# Mutating a minibinder against RodA

The target is the bacterial rod shape-determining protein RodA.

Target sequence: MVETESTSLREASADGARSFIVSPADGATVSGPFQVVFGLEGMDVSPAGEAKEFAGHHHLLIDVEEMPNFEMPIPADDNHRHFGAAQTETMLELAPGTHTLQLLLGNYIHVPHNPAVYSEKITITVTE

Starting binder sequence: QRARAFGAFDDENEEAMLREYLRILAILRRKRRQSRSQGRRRLVEAYLSFLRATYGAFFERALRRRLR

The two are predicted to dock like this:
């Protein structure tokens, strides 16, 4: 029997890993630049480019309706912001209206873990 | 004193993001050379293509601006 090499670059997540948005709360109203605080339990926040077991860095999905393909690197654009220096918070400024926020953890090469570690999607209202 | 969006593509983040991008490209190139199956090599090449399509043109323009 020939052993085959894995065709996925996803790394295992830790049992009990939990991602969540600490602030703002789901349903919050915010204005101007506002802070988003990222939570992670059961895994370590570590920089992109540095391989580490049970570790990753946050990607913030802004107004993203469908999760990206978990077999590919998470996109990087205005709606998919990654925090490759192991940041656990950011300041955002968004246009007035309703927006959704969600976290998705990426490994050292920006690929989601398996199972994927992501937060609930929250909805906020931004006022002028 | 001004609040700024972190993680966004802007001039203040560009150098750090460029270094990260180049580091990850090097990692993926090594994984491609070390892969034993065509399936694995094709996956890694797809990742390389995806990263270049997503990041490469942005960083080429950013580098030109910095060198002017």
């Amino acid at each position: 029997m020939v052993e085959t090499e894995s065709t996925s670059l996803r790394e295992a997540s830790a049992d009990g890993a939990r991602s969540f948005i600490v602030s703002p709360a789901d349903g919050a109203t915010v204005s101007g630049p506002f802070q988003v605080v990222f939570g992670l339990e059961g895994m370590d926040v570590s920089p992109a480019g540095e391989a580490k077991e049970f570790a990753g860095h946050h990607h913030l999905l802004i107004d993203v309706e469908e999760m990206p393909n978990f077999e590919m690197p998470i996109p990087a654009d205005d709606n998919h912001r990654h925090f490759g220096a192991a940041q656990t918070e950011t300041m955002l400024e968004l246009a007035p209206g309703t927006h959704t926020l969600q976290l998705l953890l990426g490994n050292y090469i920006h690929v989601p873990h398996n199972p994927a570690v992501y937060s609930e999607k929250i909805t906020i209202t931004v006022t002028e | 004193q001004r609040a700024r969006a972190f993680g966004a593509f802007d001039d203040e983040n560009e150098e750090a993001m460029l270094r990260e991008y180049l580091r990850i490209l090097a990692i993926l190139r090594r994984k491609r050379r070390q892969s034993r199956s065509q399936g694995r090599r094709r996956l890694v090449e797809a990742y390389l293509s995806f990263l270049r399509a997503t990041y490469g043109a942005f960083f080429e323009r950013a580098l030109r601006r910095r060198l002017r």

All structures and binding outcomes described here were predicted by a computer model rather than measured.

## Serine 37 to tyrosine, valine 44 to tryptophan

The first variant changed serine 37 to tyrosine and valine 44 to tryptophan, and predicted binding was much weaker. Trp44, in the binder's second helix, packed on target Leu9, which valine had only grazed. But in the loop between the helices, the backbone hydrogen bonds from binder positions 36 and 37 to target Glu5 disappeared. Either bulky ring may have displaced the target's N-terminal segment. The starting design remained the current lead.

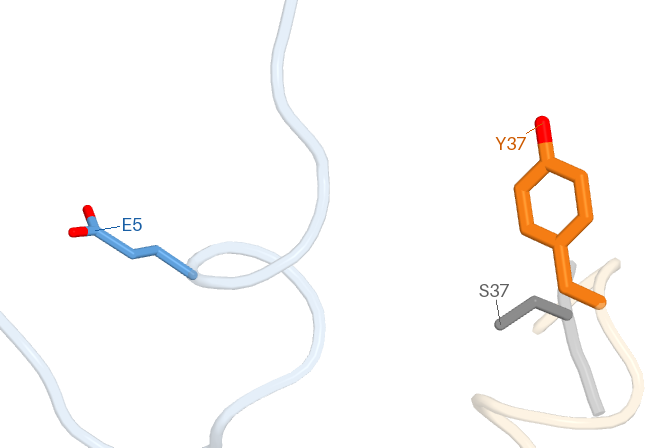
Serine 37 to tyrosine near target Glu5, with the old side chain gray, the new one orange and target residues blue. In every panel, a dashed line is a polar contact in that particular model; the discussion ignores those that don't recur across predictions.

## Alanine 3 to glutamine

Changing alanine 3 to glutamine was predicted to be neutral. Neither residue, in the binder's N-terminal loop, made lasting contact with the target, and alanine was retained.

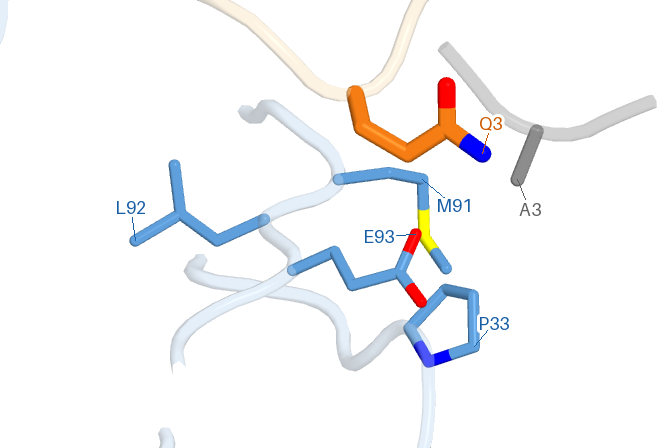
Alanine 3 to glutamine near target Met91, Leu92 and Glu93, with the old binder overlaid on the new pose.

## Glycine 56 to glutamine

Glycine 56 to glutamine was expected to enhance affinity, and this variant became the current lead. Neither residue engaged the target. Elsewhere, binder Arg2 gained a salt bridge to target Asp78, binder Leu28 packed on target Ile109, and binder Tyr55 hydrogen-bonded to target His110. Glutamine favors helices more than glycine does, so it may have steadied the second helix.

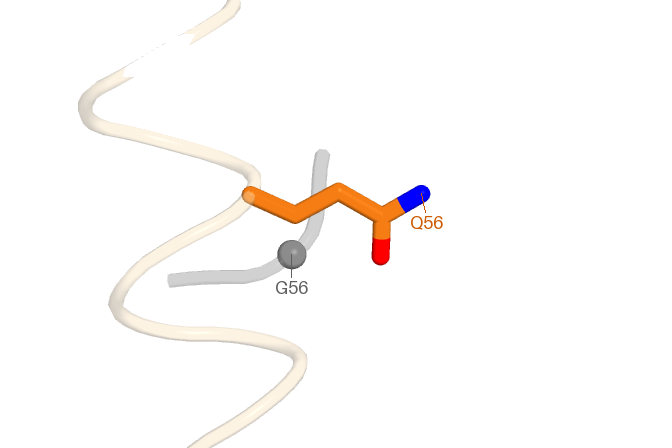
Glycine 56 to glutamine, with no target residue near enough to draw.

## Alanine 3 to arginine, serine 35 to lysine

Predicted affinity decreased sharply with alanine 3 to arginine and serine 35 to lysine. The old loop residues had brushed the target, Ala3 around target Asp78 and Arg81, and Ser35 at target Glu5. Neither long, positive replacement found a stable partner, and binder Arg2 lost its salt bridge. The pair was discarded.

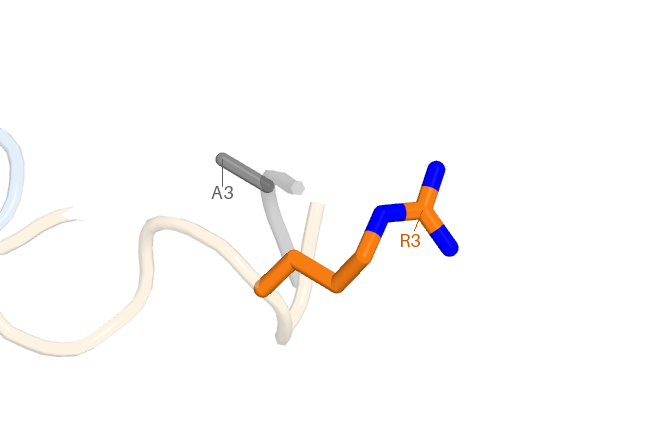
Alanine 3 to arginine, with the old binder overlaid on the new pose and no target residue within drawing range.

## Isoleucine 24 to valine

Isoleucine 24 to valine, in the first helix, was predicted to be deleterious. Valine still packed on target Ile109 and His110, although binder Arg2 lost its salt bridge. The shorter side chain may have filled this patch less snugly, but the contacts gave no clear explanation. Isoleucine stayed.

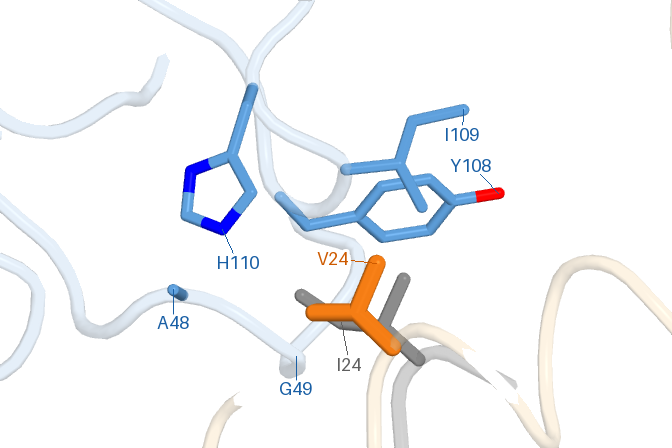
Isoleucine 24 to valine beside target Tyr108, Ile109 and His110.

## Aspartate 10 to glycine, leucine 51 to asparagine

With aspartate 10 to glycine and leucine 51 to asparagine, predicted binding was stronger. Asn51, in the second helix, gave up leucine's packing on target Pro73, and Gly10 only skimmed target Arg81. The gains lay in the N-terminal loop: binder Gly7 hydrogen-bonded through its backbone to target Gln87, binder Ala8 packed on target Phe83, and binder Phe9 paired backbones with target His82. Glycine's flexibility may have let the loop settle, though neither mutation was tested alone. Both entered the current lead.

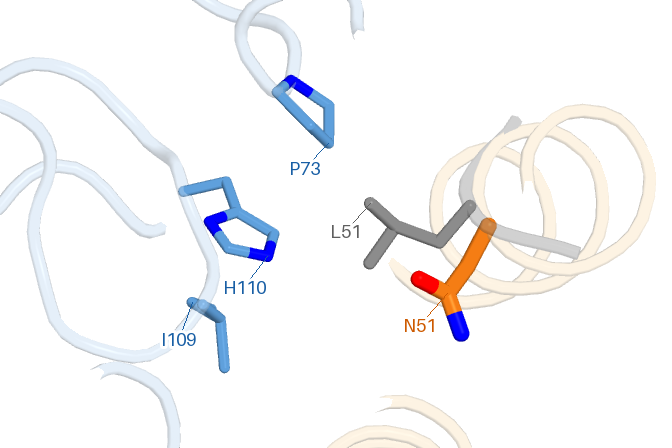
Leucine 51 to asparagine near target Pro73, Ile109 and His110.

## Phenylalanine 6 to histidine, serine 35 to phenylalanine

Phenylalanine 6 to histidine with serine 35 to phenylalanine was expected to reduce affinity. Binder Phe6 had made backbone hydrogen bonds to target Thr90 and Met91, whereas His6 merely brushed target Arg81. Phe35 gained packing on target Leu9, but this apparently could not offset a loosened N-terminal loop. Neither mutation was kept.

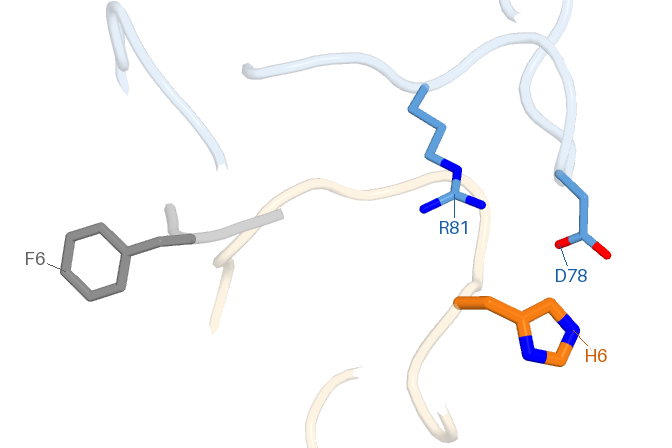
Phenylalanine 6 to histidine near target Asp78 and Arg81, with the old binder overlaid on the new pose.

## Isoleucine 27 to glutamate, threonine 54 to leucine

Isoleucine 27 to glutamate and threonine 54 to leucine made predicted binding far weaker. Leu54 packed on target Ala76 as threonine had. Glu27, in the first helix, still met target Tyr108 but no longer target Gly49, and binder Phe6 lost its backbone bonds. Placing a charge against this uncharged patch may have been costly. The current lead stood.

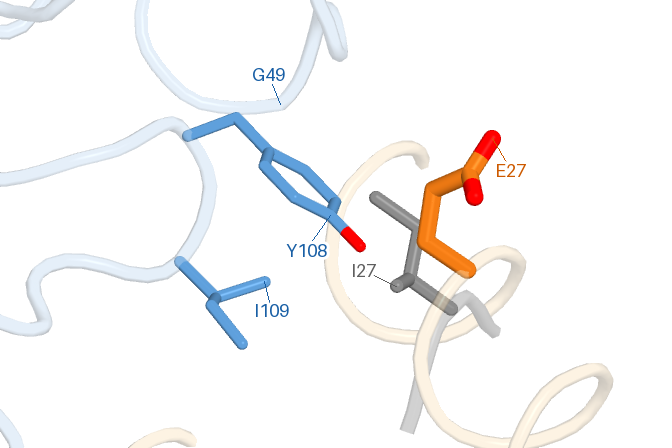
Isoleucine 27 to glutamate beside target Gly49, Tyr108 and Ile109.

## Alanine 5 to methionine, isoleucine 24 to asparagine

Alanine 5 to methionine with isoleucine 24 to asparagine was predicted to be strongly deleterious. Binder Ala5 had rested lightly near target Arg81 and Met91, while methionine held no contact. Polar Asn24 only grazed target Ile109 and His110, where isoleucine had packed. The pair probably disturbed both the loop and the first helix's hydrophobic fit, and was dropped.

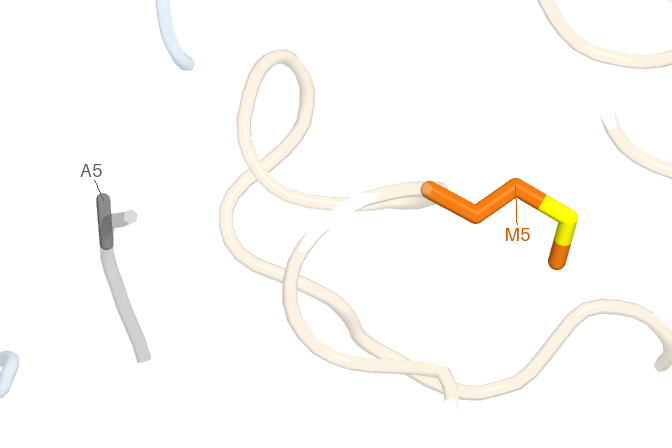
Alanine 5 to methionine, with the old binder overlaid on the new pose and no target residue close enough to show.

## Valine 44 to isoleucine, phenylalanine 50 to serine

Predicted affinity decreased with valine 44 to isoleucine and phenylalanine 50 to serine, both in the second helix. Ile44 grazed target Leu9 just as valine had. Binder Phe50, however, had covered target Met72, Pro73, Ile74 and Pro75, and small, polar serine reached none of them. Losing that nonpolar cover was the likelier cause, and the variant was set aside.

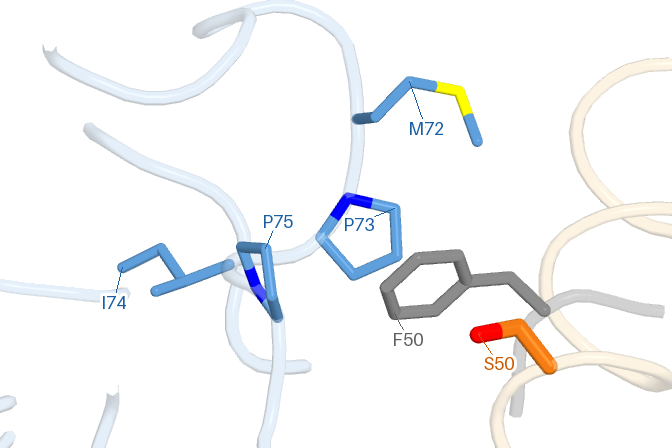
Phenylalanine 50 to serine beside target Met72, Pro73, Ile74 and Pro75.

## Phenylalanine 9 to tyrosine, tyrosine 47 to valine

For phenylalanine 9 to tyrosine with tyrosine 47 to valine, predicted affinity increased. Tyr9 preserved phenylalanine's packing on target Ala76 and His82 and its backbone bonds. Val47, in the second helix, still packed on target Met72 and Pro73, but gave up target Leu9, Ile109, Val111 and a hydrogen bond to the Glu71 backbone. Meanwhile, binder Ala46 reached target Met72, and binder Ala5 packed on target Arg81. A smaller residue may have let the helix sit closer, though the credit could not be divided. This became the current lead.

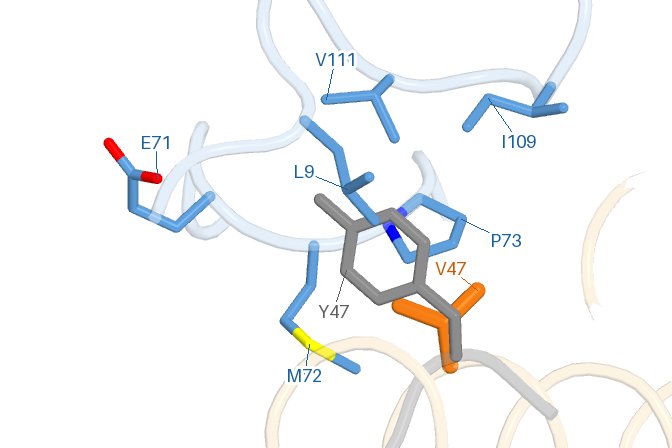
Tyrosine 47 to valine among target Leu9, Glu71, Met72, Pro73, Ile109 and Val111.

## Alanine 3 to glutamine, arginine 32 to leucine

Alanine 3 to glutamine with arginine 32 to leucine was expected to reduce affinity. Position 32, in the first helix, made no lasting target contact either way. Binder Ala3 now had a backbone hydrogen bond to target Arg81, which Gln3 lost as the pose shifted. Glutamine's earlier neutrality may not have carried over to a docked loop, although Leu32 could also have contributed. Both were left out.

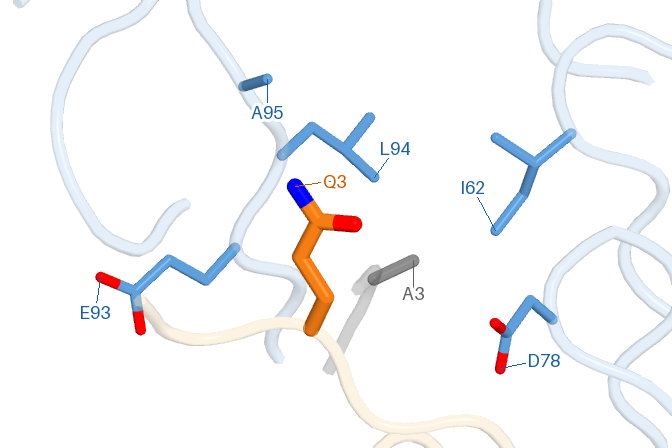
Alanine 3 to glutamine near target Ile62, Asp78, Glu93 and Leu94.

## Alanine 3 to glutamate, isoleucine 27 to methionine

Predicted binding was much weaker with alanine 3 to glutamate and isoleucine 27 to methionine. Met27 kept isoleucine's packing on target Gly49 and Tyr108. Glu3 lost the backbone bond to target Arg81, the pose moved, and binder Arg4, Ala5 and Gly7 shed contacts too. That pattern suggested trouble in the loop, without clearing methionine. The current lead was unchanged.

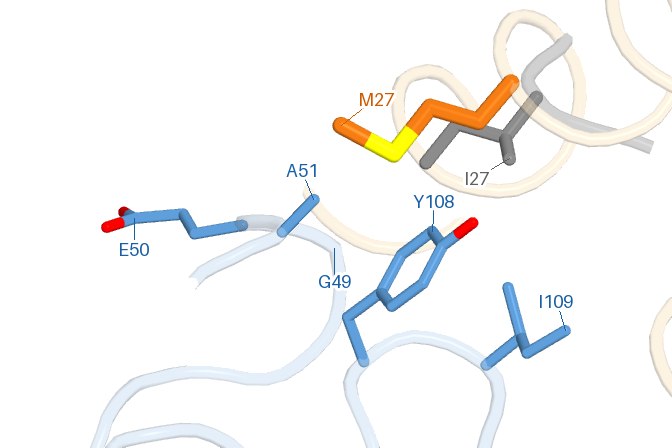
Isoleucine 27 to methionine near target Gly49, Glu50, Tyr108 and Ile109.

## Glycine 7 to glutamate, alanine 8 to leucine

Glycine 7 to glutamate together with alanine 8 to leucine was predicted to be deleterious. Glu7 lost glycine's backbone bond to target Gln87, and Leu8 packed on target Met91 instead of Arg81 and Phe83. The larger side chains seemed to push the loop out of register, and were not adopted.

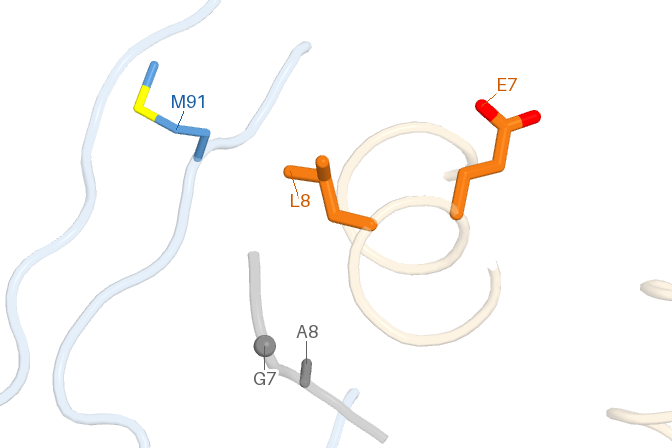
Glycine 7 to glutamate and alanine 8 to leucine near target Met91, with the old binder overlaid on the new pose.

## Glutamate 20 to arginine, isoleucine 24 to leucine

Glutamate 20 to arginine with isoleucine 24 to leucine was expected to reduce affinity greatly. Binder Glu20, in the first helix, had hydrogen-bonded to target His82 and His110. Arginine, which cannot accept hydrogen bonds as a carboxylate does, bonded to the backbone of target Gly84 instead, and the pose shifted. Leu24 still packed on target Ile109 and His110, making position 20 the stronger suspect. Neither mutation advanced.

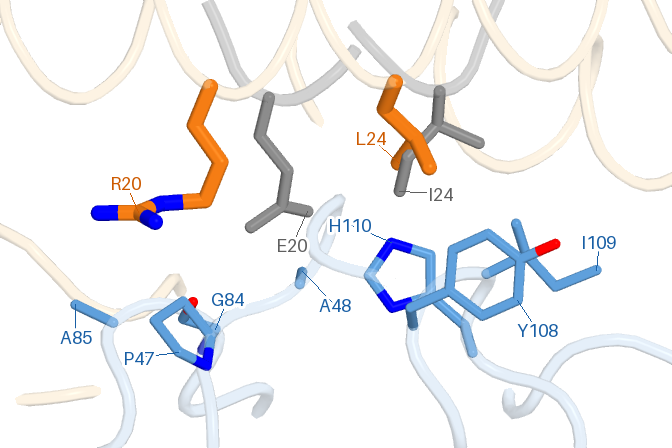
Glutamate 20 to arginine and isoleucine 24 to leucine near target Ala48, Gly84, Ile109 and His110.

## Glycine 7 to glutamate

With glycine 7 to glutamate alone, predicted affinity decreased. The bond to target Gln87 was again lost, along with backbone bonds from binder Ala3 and Phe6. This mutation therefore sufficed to disturb the loop, perhaps because the site needs glycine's small size or flexibility. Glycine stayed.

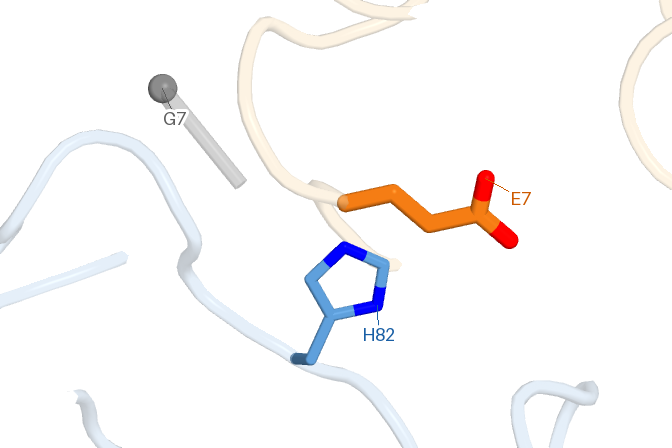
Glycine 7 to glutamate near target His82, with the old binder overlaid on the new pose.

## Isoleucine 24 to valine, valine 44 to isoleucine

Isoleucine 24 to valine with valine 44 to isoleucine left predicted binding essentially unchanged. Val24 kept target Ile109 but lost His110, while Ile44 now packed on target Leu9. That gain may have offset the cost seen earlier for Val24, although the surrounding design had also changed. The current lead was retained.

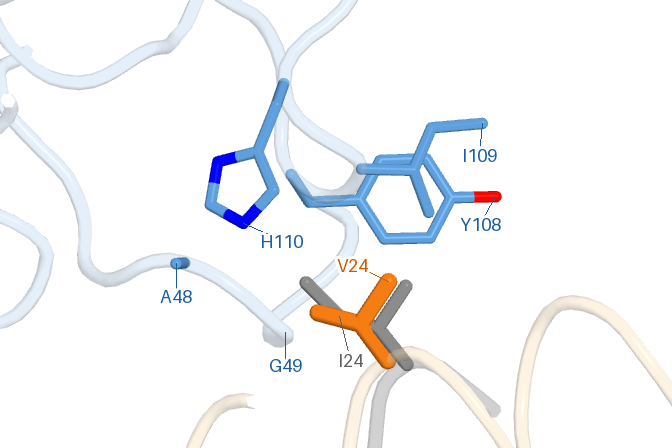
Isoleucine 24 to valine near target Ala48, Gly49, Ile109 and His110.

## Phenylalanine 6 to glutamine, glutamate 20 to methionine

Phenylalanine 6 to glutamine with glutamate 20 to methionine was predicted to be severely deleterious. Gln6 lost the backbone bonds to target Thr90 and Met91. Met20 packed on target Ala48 and Gly84, but the hydrogen bonds to target His82 and His110 were gone. Either loss could have driven the outcome, and the pair was rejected.

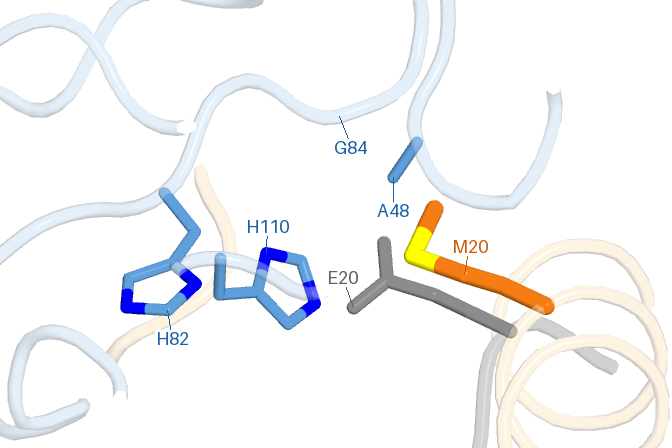
Glutamate 20 to methionine among target Ala48, His82, Gly84 and His110.

## The final design

The best design carried glycine 56 to glutamine, aspartate 10 to glycine, leucine 51 to asparagine, phenylalanine 9 to tyrosine and tyrosine 47 to valine. Its predicted binding was far stronger than the starting design's, and its interface was modelled with confidence.

Final binder sequence: QRARAFGAYGDENEEAMLREYLRILAILRRKRRQSRSQGRRRLVEAVLSFNRATYQAFFERALRRRLR

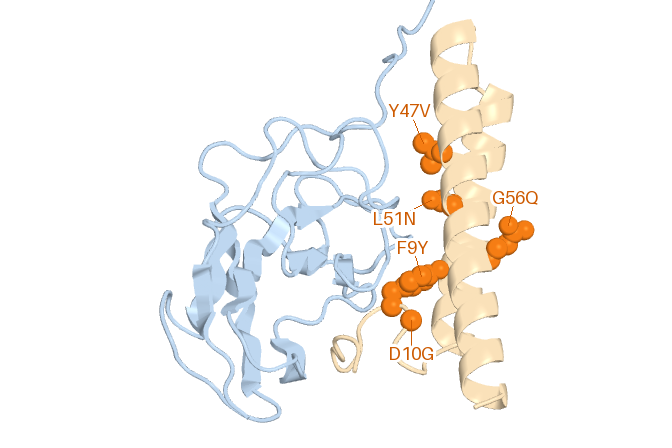
The final complex, with the target pale blue, the binder pale orange and side chains that differ from the start as orange spheres.

## What this target wants from a binder

The predictions favored an N-terminal binder loop lying along target Arg81, His82, Gln87, Thr90, Met91 and Glu93, held largely by backbone hydrogen bonds. It fared best with small residues at positions 3, 5, 7, 8 and 10 and aromatic ones at 6 and 9. Once it had docked, every variant enlarging one of those small residues had weaker predicted binding.

In the first helix, they favored a carboxylate at binder position 20 for target His82 and His110, and branched hydrophobic residues at 24 and 27 for target Gly49, Tyr108 and Ile109. In the second, they favored compact valine at 47 and aromatic Phe50 against target Met72 through Pro75, with helix-friendly glutamine at 56. The connecting loop did best with its backbone bonds to target Glu5 intact.

The predictions argued against polar or charged residues at binder positions 24, 27 and 50, replacing Glu20, and adding bulk at 35 or 37, although that evidence came from paired mutations. New hydrophobic contacts did not raise predicted affinity when they came at the expense of these anchors.